Mutating an antibody Fv against the leucocin C immunity protein

A lone proline, lodged in a helix between a glutamate and a cluster of valines, marks the site considered here on the leucocin C immunity protein of Lactobacillaceae. Acidic and amide side chains surround this nonpolar patch, along with one lysine. All structures and binding effects described below were computed rather than measured.

The target sequence was: MKIRWFSGGEERKNSAVPLIDDLISELNKKDDNEPVIVVLNKYKDELIKKETSVPFILSRLNVDVSNVVRDNNIIMTDKESDILRDIRKLSSIRYGY

The starting Fv was: VH: QVQLVQSGAEVKKPGASVKVSCKASGYNLNFNYVHWVRQAPGQGLEWIGKIFALVDYKHFNQKFEDRATLTVDRSTSTVYMELSSLRSEDTAVYYCAKELSQSFRYWGQGTTVTVSS VL: DIQMTQSPSSLSASVGDRVTITCRTSGNVGNGLAWYQQKPGKAPKLLIYNVPNLHDAVPSRFSGSGSGTDYTLTISSLQPEDFATYYCQHMNMLPVTFGGGTKVEIK

Structure prediction before any mutation:
């Protein structure tokens, strides 16, 4: 039997940070998306610092992104929405032995 | 309804500092930019800077970067603008404004700051 | 910095006149141009955002047009309450800048 060495938090971080960067890159194609980009950078920095659990950080990211999109009348493209969905799926994934 | 209520008029001497408050209600301050704009007597509008309350993210017009400070008290939904080393040219009405759709949709009532010797 | 040049700096007009105000920018500001009305002693009031969108409750006699570096505010039939100063503004890039203003006065 093989033992897989992985950290659930480290693996989620390693998946989440590139997705957040991809979303920021897509959002930067339009000028009126800065409020969302500010929120995404906040949570990227928290993920990098590892000051709390990754699932908790991603849960707060999903809530705050929803709020900033609503409060600023931001219209997400299909591609941006797809990336957000992938980030959301990552926040609900369980890793364990 | 969205409302921005600013602190009252101030009279200051050259070299002093002034701190103007802007209390937000009717929306969640955390997810919004608040901007500061001033207008000298008989003159046009001049942008000072902005703050995003959730993360205390700030950006200033380079003209004011050395003298302006923006802060937020999230518990009272209040943004503060402080301008130091005041000069007579700083005499103006100072406005806070809420950004929406790359525009200033909601404005405070304005705060008159008079700098005189 | 993007310079915003409004023309004219002032004008005199009568009730019922068609009024046209122009704003020229030193660089492309995309669709991120807004127009404001300001009356003495009052904060500016948003008229047009992300040209050509009319802000809620603004009368339909106001319209905005233009793109790139040339923008126009039009008042199709001037009313007594429209005598004010008008400003264009962009925030497509920082710093945010305003035009110098156009004062519309009673003829």
């Amino acid at each position: 039997m093989k033992i897989r060495w992985f950290s659930g938090g480290e693996e989620r971080k390693n998946s989440a940070v590139p997705l957040i960067d991809d979303l920021i890159s897509e959002l930067n194609k339009k000028d009126d998306n800065e409020p969302v980009i500010v929120v995404l950078n906040k949570y990227k920095d928290e993920l990098i610092k590892k000051e709390t659990s990754v699932p908790f950080i991603l849960s707060r990211l999903n809530v705050d992104v929803s709020n900033v999109v609503r409060d600023n009348n931001i219209i997400m493209t299909d591609k941006e929405s797809d990336i957000l969905r992938d980030i959301r799926k990552l926040s609900s994934i369980r890793y364990g032995y | 309804q969205v409302q921005l209520v600013q602190s009252g008029a101030e009279v200051k001497k050259p070299g002093a500092s002034v701190k103007v408050s802007c209390k937000a209600s009717g929306y969640n301050l955390n997810f919004n930019y608040v901007h500061w704009v001033r207008q000298a007597p008989g003159q046009g509008l001049e942008w000072i800077g902005k703050i995003f309350a959730l993360v205390d993210y700030k950006h200033f017009n380079q003209k004011f970067e050395d003298r302006a400070t923006l802060t937020v008290d999230r518990s009272t939904s209040t943004v503060y603008m402080e301008l130091s080393s005041l000069r007579s040219e700083d005499t103006a009405v100072y406005y806070c404004a809420k950004e929406l759709s790359q525009s200033f949709r909601y404005w405070g009532q304005g705060t008159t700051v008079t700098v005189s010797s | 910095d993007i310079q915003m040049t409004q023309s004219p700096s002032s004008l005199s007009a009568s009730v019922g006149d068609r009024v046209t105000i122009t704003c020229r920018t030193s660089g492309n500001v995309g669709n991120g141009l807004a127009w404001y009305q300001q009356k003495p002693g009052k904060a500016p009031k948003l008229l047009i955002y992300n040209v050509p969108n009319l802000h809620d409750a603004v009368p339909s006699r106001f319209s905005g047009s233009g793109s790139g570096t040339d923008y126009t505010l039009t008042i199709s039939s001037l009313q007594p309450e429209d005598f004010a100063t008008y400003y264009c503004q962009h925030m497509n890039m920082l710093p945010v800048t305003f035009g110098g203003g156009t004062k519309v006065e009673i003829k």

Numbering runs sequentially along each chain. Antibody residues are labelled heavy or light, and unlabelled residues belong to the target. Each candidate was made from, and compared with, the best design so far, called the template.

Introducing heavy F31P/Q102F was predicted to make the complex less stable. Heavy F31, in CDR-H1, had rested against D64, N67, V68 and D71 and formed a backbone hydrogen bond to N72, while heavy Q102, in CDR-H3, touched D32. The candidate could not be placed reliably on the target. Proline restricts the backbone and phenylalanine is a poor partner for aspartate, so either mutation could have been responsible.

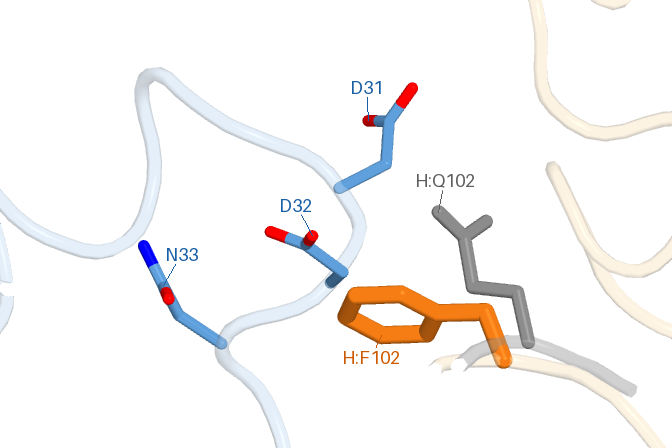
Heavy Q102F laid onto the template's pose near D31, D32 and N33, with the old side chain gray, the new one orange and target residues blue. Throughout, dashed lines are the polar contacts of just the one model drawn; a bond that most other predictions lack is treated as absent in the text.

The heavy S101K/light G32K variant was predicted to bind the target better. Heavy S101 had only grazed N73, whereas the lysine lay against it and hydrogen-bonded to its backbone. In CDR-L1, light K32 reached D31, where glycine had made no lasting contact. Heavy N32 also gained hydrogen bonds to D71 and N72, and heavy Q102 to the D31 backbone, although heavy Y33 left P35. Positive charge plausibly suited this acidic edge, but the pairing concealed each lysine's share. This candidate became the template.

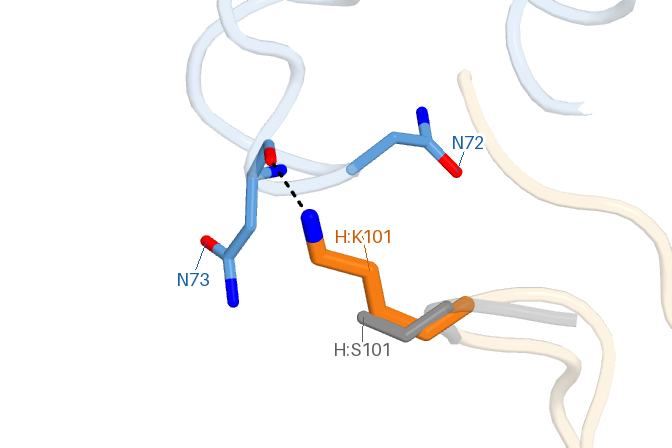
Heavy S101K beside target N72 and N73.

As for light K32T, the computed binding was about as good as before. Threonine gave up the contact with D31, which suggested that this contact mattered little and that heavy K101 had contributed more to the preceding gain. The template kept its lysine.

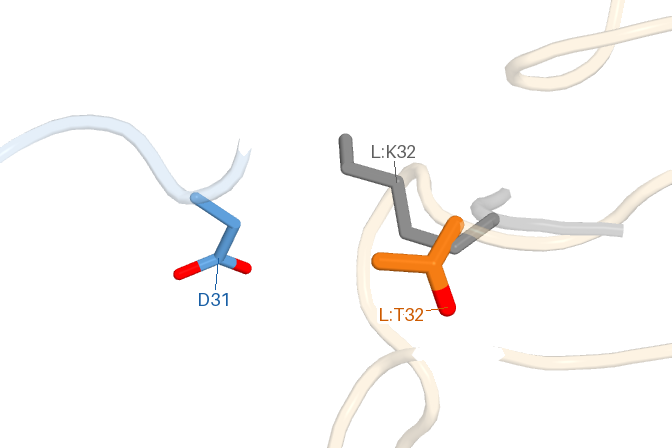
Light K32T near target D31.

In the heavy L54H variant, the modelled interaction was weakened. This CDR-H2 leucine had leaned on K42, whereas histidine met D64 and hydrogen-bonded to it. Heavy F31 gained contact with D71 and heavy Y33 with P35, but heavy F52 lost V38. The new hydrogen bond apparently did not compensate for accommodating the ring.

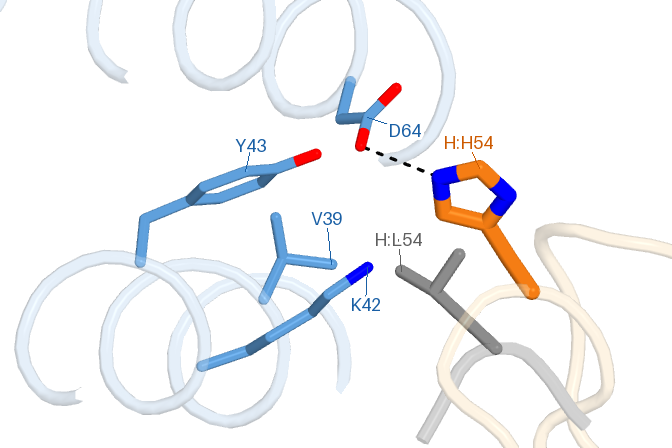
Heavy L54H among target V39, K42, Y43 and D64.

With heavy Y33H, the complex was expected to be less stable. The CDR-H1 tyrosine had both hydrogen-bonded to E34 and lain against it, and histidine kept only the bond. The larger ring therefore seemed valuable for the surface it covered.

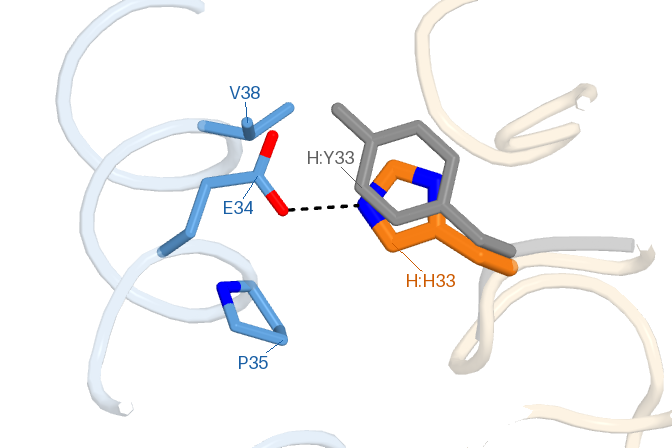
Heavy Y33H beside target E34, P35 and V38.

The heavy L54V variant bound better in the model. Like histidine, valine exchanged K42 for D64, and the same contacts appeared at heavy F31 and heavy Y33. This time, however, heavy F52 kept V38 and added V68. A compact side chain probably let the loop settle closer to the nonpolar patch. The mutation was carried into the template.

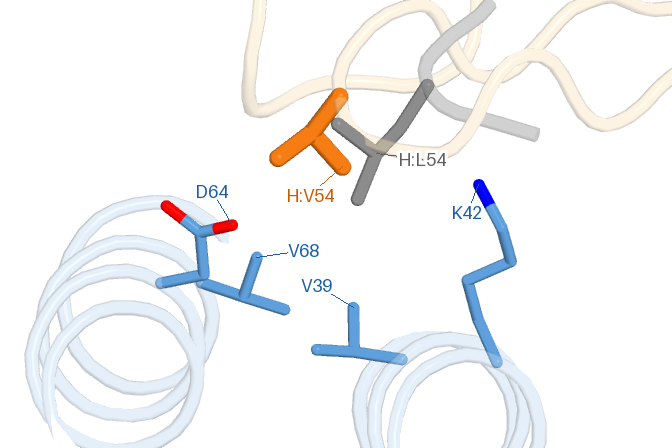
Heavy L54V among target V39, K42, D64 and V68.

As for heavy F52D/light N50K, predicted binding was far worse, and no dependable pose emerged. Heavy F52 had covered P35, V38, V39 and V68, while light N50, in CDR-L2, had no consistent partner. Placing a carboxylate on that hydrophobic surface was the likelier cause, although neither mutation was tried alone.

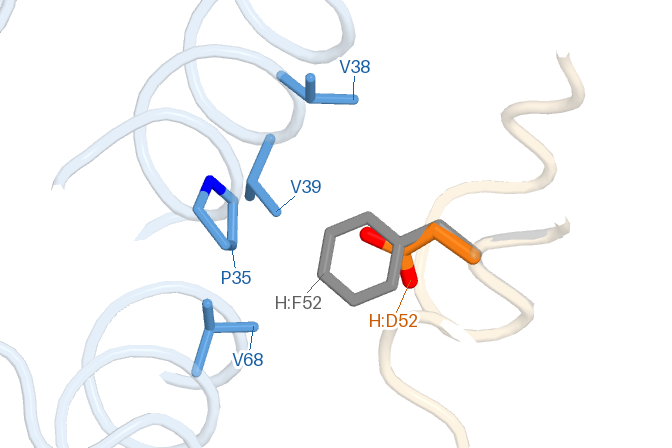
Heavy F52D laid onto the template's pose by target P35, V38, V39 and V68.

In the heavy Y57W variant, the computed interaction was greatly weakened. Tryptophan touched V38 just as the CDR-H2 tyrosine had, but heavy Y33 lost its hydrogen bond to E34 and its contact with both E34 and P35. Heavy N32 met P35, and heavy E99 came close to the like charge of E34. The bulkier ring seemed to have disturbed the neighbouring interface.

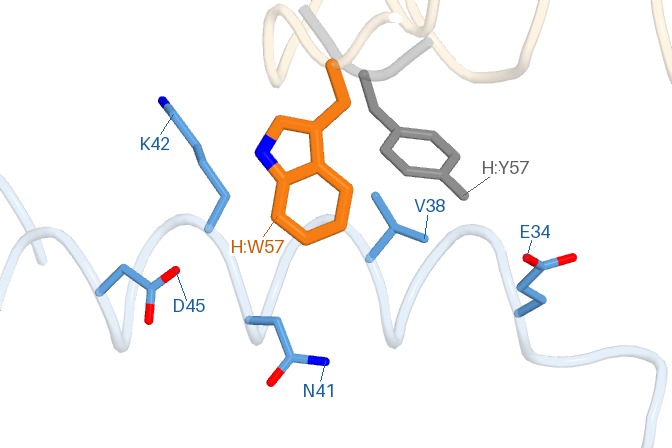
Heavy Y57W near target E34, V38, N41, K42 and D45.

Given heavy N32Q, the complex was predicted to be about as stable as before. In this template the CDR-H1 asparagine only brushed D71 and N72. The longer glutamine lay against D71 and hydrogen-bonded to its backbone, yet the closer contact brought no evident benefit, and asparagine stayed.

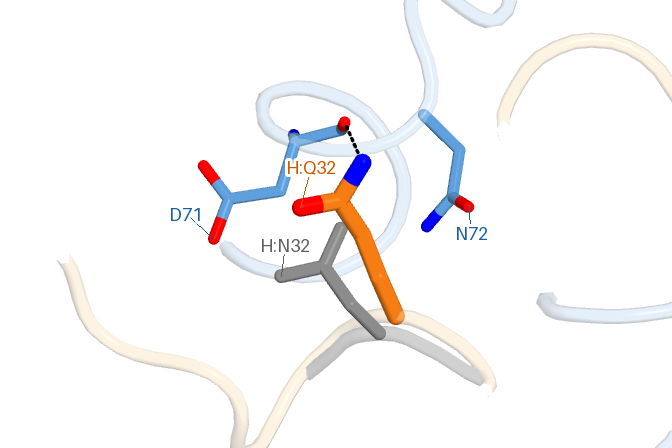
Heavy N32Q beside target D71 and N72.

The heavy F31L/V55Q variant was expected to bind far worse. Heavy F31 had spanned the helix from D64 to N72, and heavy V55, in CDR-H2, had nestled against V39 and K42. With no trustworthy pose for the candidate, the loss could not be assigned to either the smaller leucine or the polar glutamine.

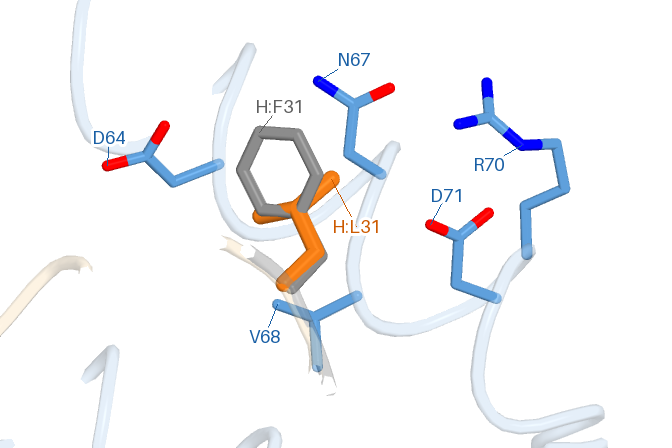
Heavy F31L laid onto the template's pose by target D64, N67, V68, R70 and D71.

As for heavy F31N, the Fv ended up with better predicted binding. Asparagine no longer reached D64, but it kept the contacts with N67, V68 and D71 and the backbone bond to N72, and it added a hydrogen bond to D71. Heavy Y57 meanwhile lost touch with V38. An amide probably matched this largely polar helix face better than an aromatic ring did. This became the new template.

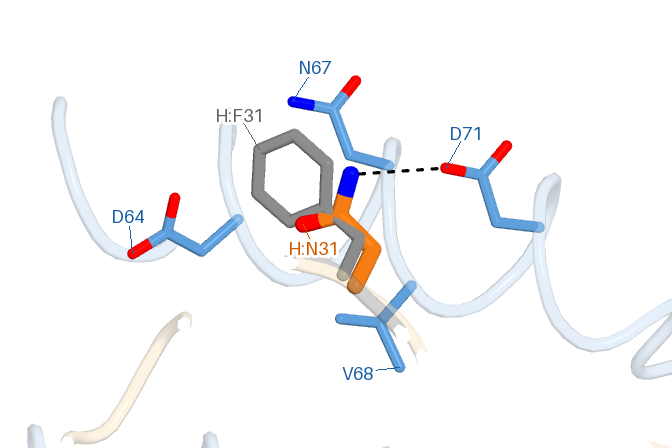
Heavy F31N against target D64, N67, V68 and D71.

In the heavy V54L variant, a reversion, the modelled interaction was weakened. Leucine still touched D64 but lacked the backbone hydrogen bond to K42 that valine made in this template, and heavy N31 lost N67 and V68. Again the position appeared to have little room for a larger residue.

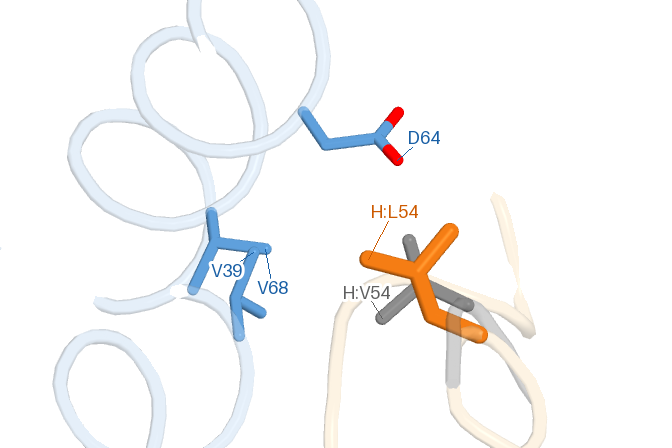
Heavy V54L near target V39, D64 and V68.

Acquiring heavy L100F was predicted to make the complex much less stable. The CDR-H3 leucine had fitted against N72 and N73, whereas phenylalanine held no lasting contact. Heavy N32 also lost its packing against D71, although heavy Y57 regained V38. The rigid ring presumably could not occupy the space that leucine had filled.

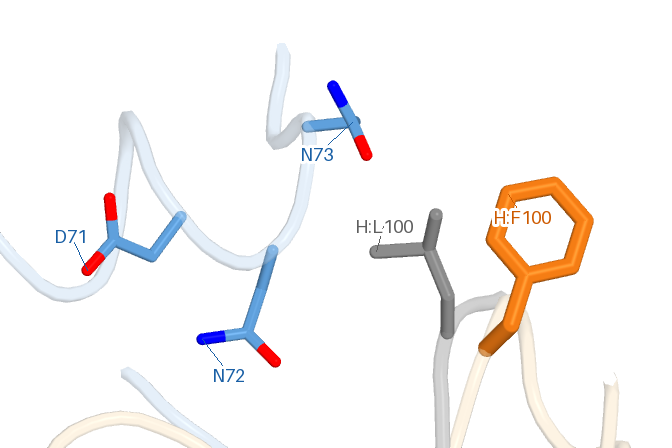
Heavy L100F near target D71, N72 and N73.

The heavy N32V variant bound about as well in the calculation. Asparagine, which in this template hydrogen-bonded to N72 and the D71 backbone, gave way to a side chain that simply touched D71, while heavy V55 picked up V38. Together with the glutamine result, this suggested a tolerant position whose hydrogen bonds were dispensable. The template was unchanged.

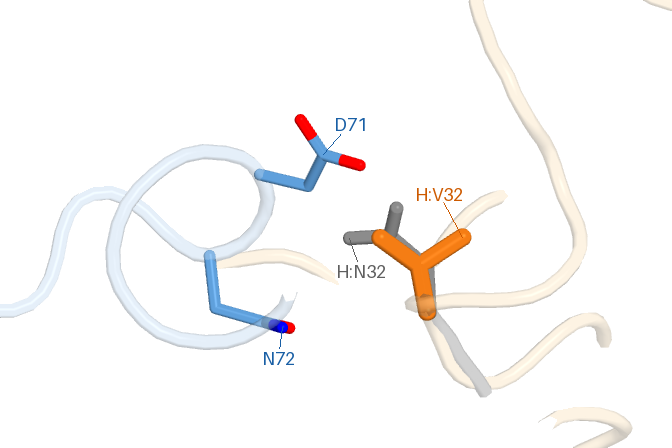
Heavy N32V beside target D71 and N72.

As for heavy V55G, binding was predicted to be far worse, and the Fv could not be positioned with confidence. Glycine removed the side chain that had met V39 and K42, and it may also have loosened the loop. This single mutation showed that a change at heavy position 55 could suffice to unsettle the model.

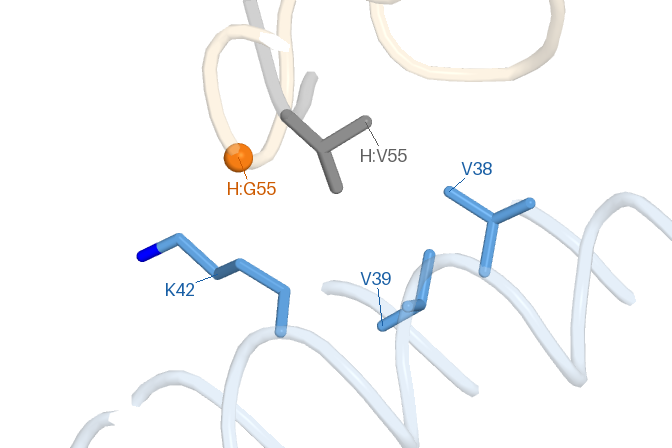
Heavy V55G near target V38, V39 and K42.

In the heavy V54L/L100F variant, the predicted interaction was greatly weakened. Heavy L54 touched D64 without the backbone bond to K42, and heavy F100 merely grazed N73 where leucine had engaged both N72 and N73. Heavy N31 lost N67, while heavy V55 gained V38. Each mutation had been unfavorable alone, and neither rescued the other.

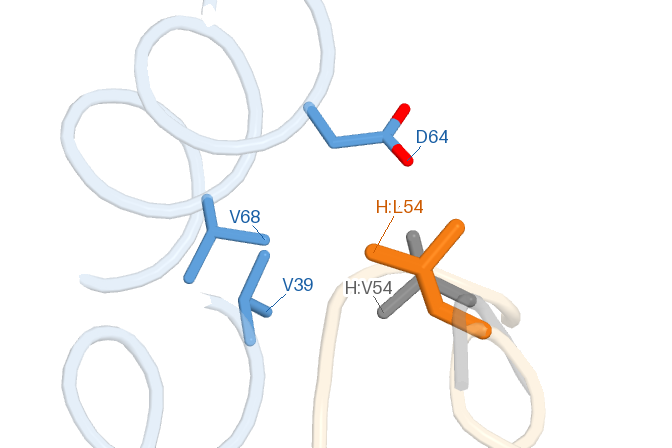
Heavy V54L near target V39, D64 and V68.

The best design overall carried heavy F31N/L54V/S101K and light G32K. It was predicted to bind far better than the starting Fv, with a confidently modelled interface in which heavy K101 also formed a salt bridge to D32.

Its sequence was: VH: QVQLVQSGAEVKKPGASVKVSCKASGYNLNNNYVHWVRQAPGQGLEWIGKIFAVVDYKHFNQKFEDRATLTVDRSTSTVYMELSSLRSEDTAVYYCAKELKQSFRYWGQGTTVTVSS VL: DIQMTQSPSSLSASVGDRVTITCRTSGNVGNKLAWYQQKPGKAPKLLIYNVPNLHDAVPSRFSGSGSGTDYTLTISSLQPEDFATYYCQHMNMLPVTFGGGTKVEIK

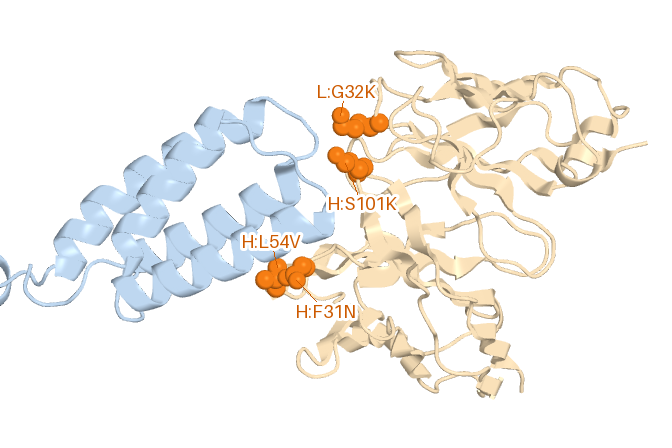
The final complex, with the target pale blue, the Fv pale orange and side chains that differ from the start shown as orange spheres.

For this target, the predictions favored a hydrophobic center with a polar rim. At the center, heavy F52 covered P35, V38, V39 and V68, supported by a compact valine at heavy 54 and another at heavy 55 against V39 and K42. The rim called for tyrosine at heavy 33 over E34, a small hydrogen-bonding amide at heavy 31 beside D71, leucine at heavy 100 against N72 and N73, and probably lysine at heavy 101 near D32. Heavy 32 and light 32 tolerated the alternatives tried. The models disfavored extra bulk at heavy 54, 57 and 100, histidine at heavy 33, glycine at heavy 55 and, less certainly, an acidic residue at heavy 52.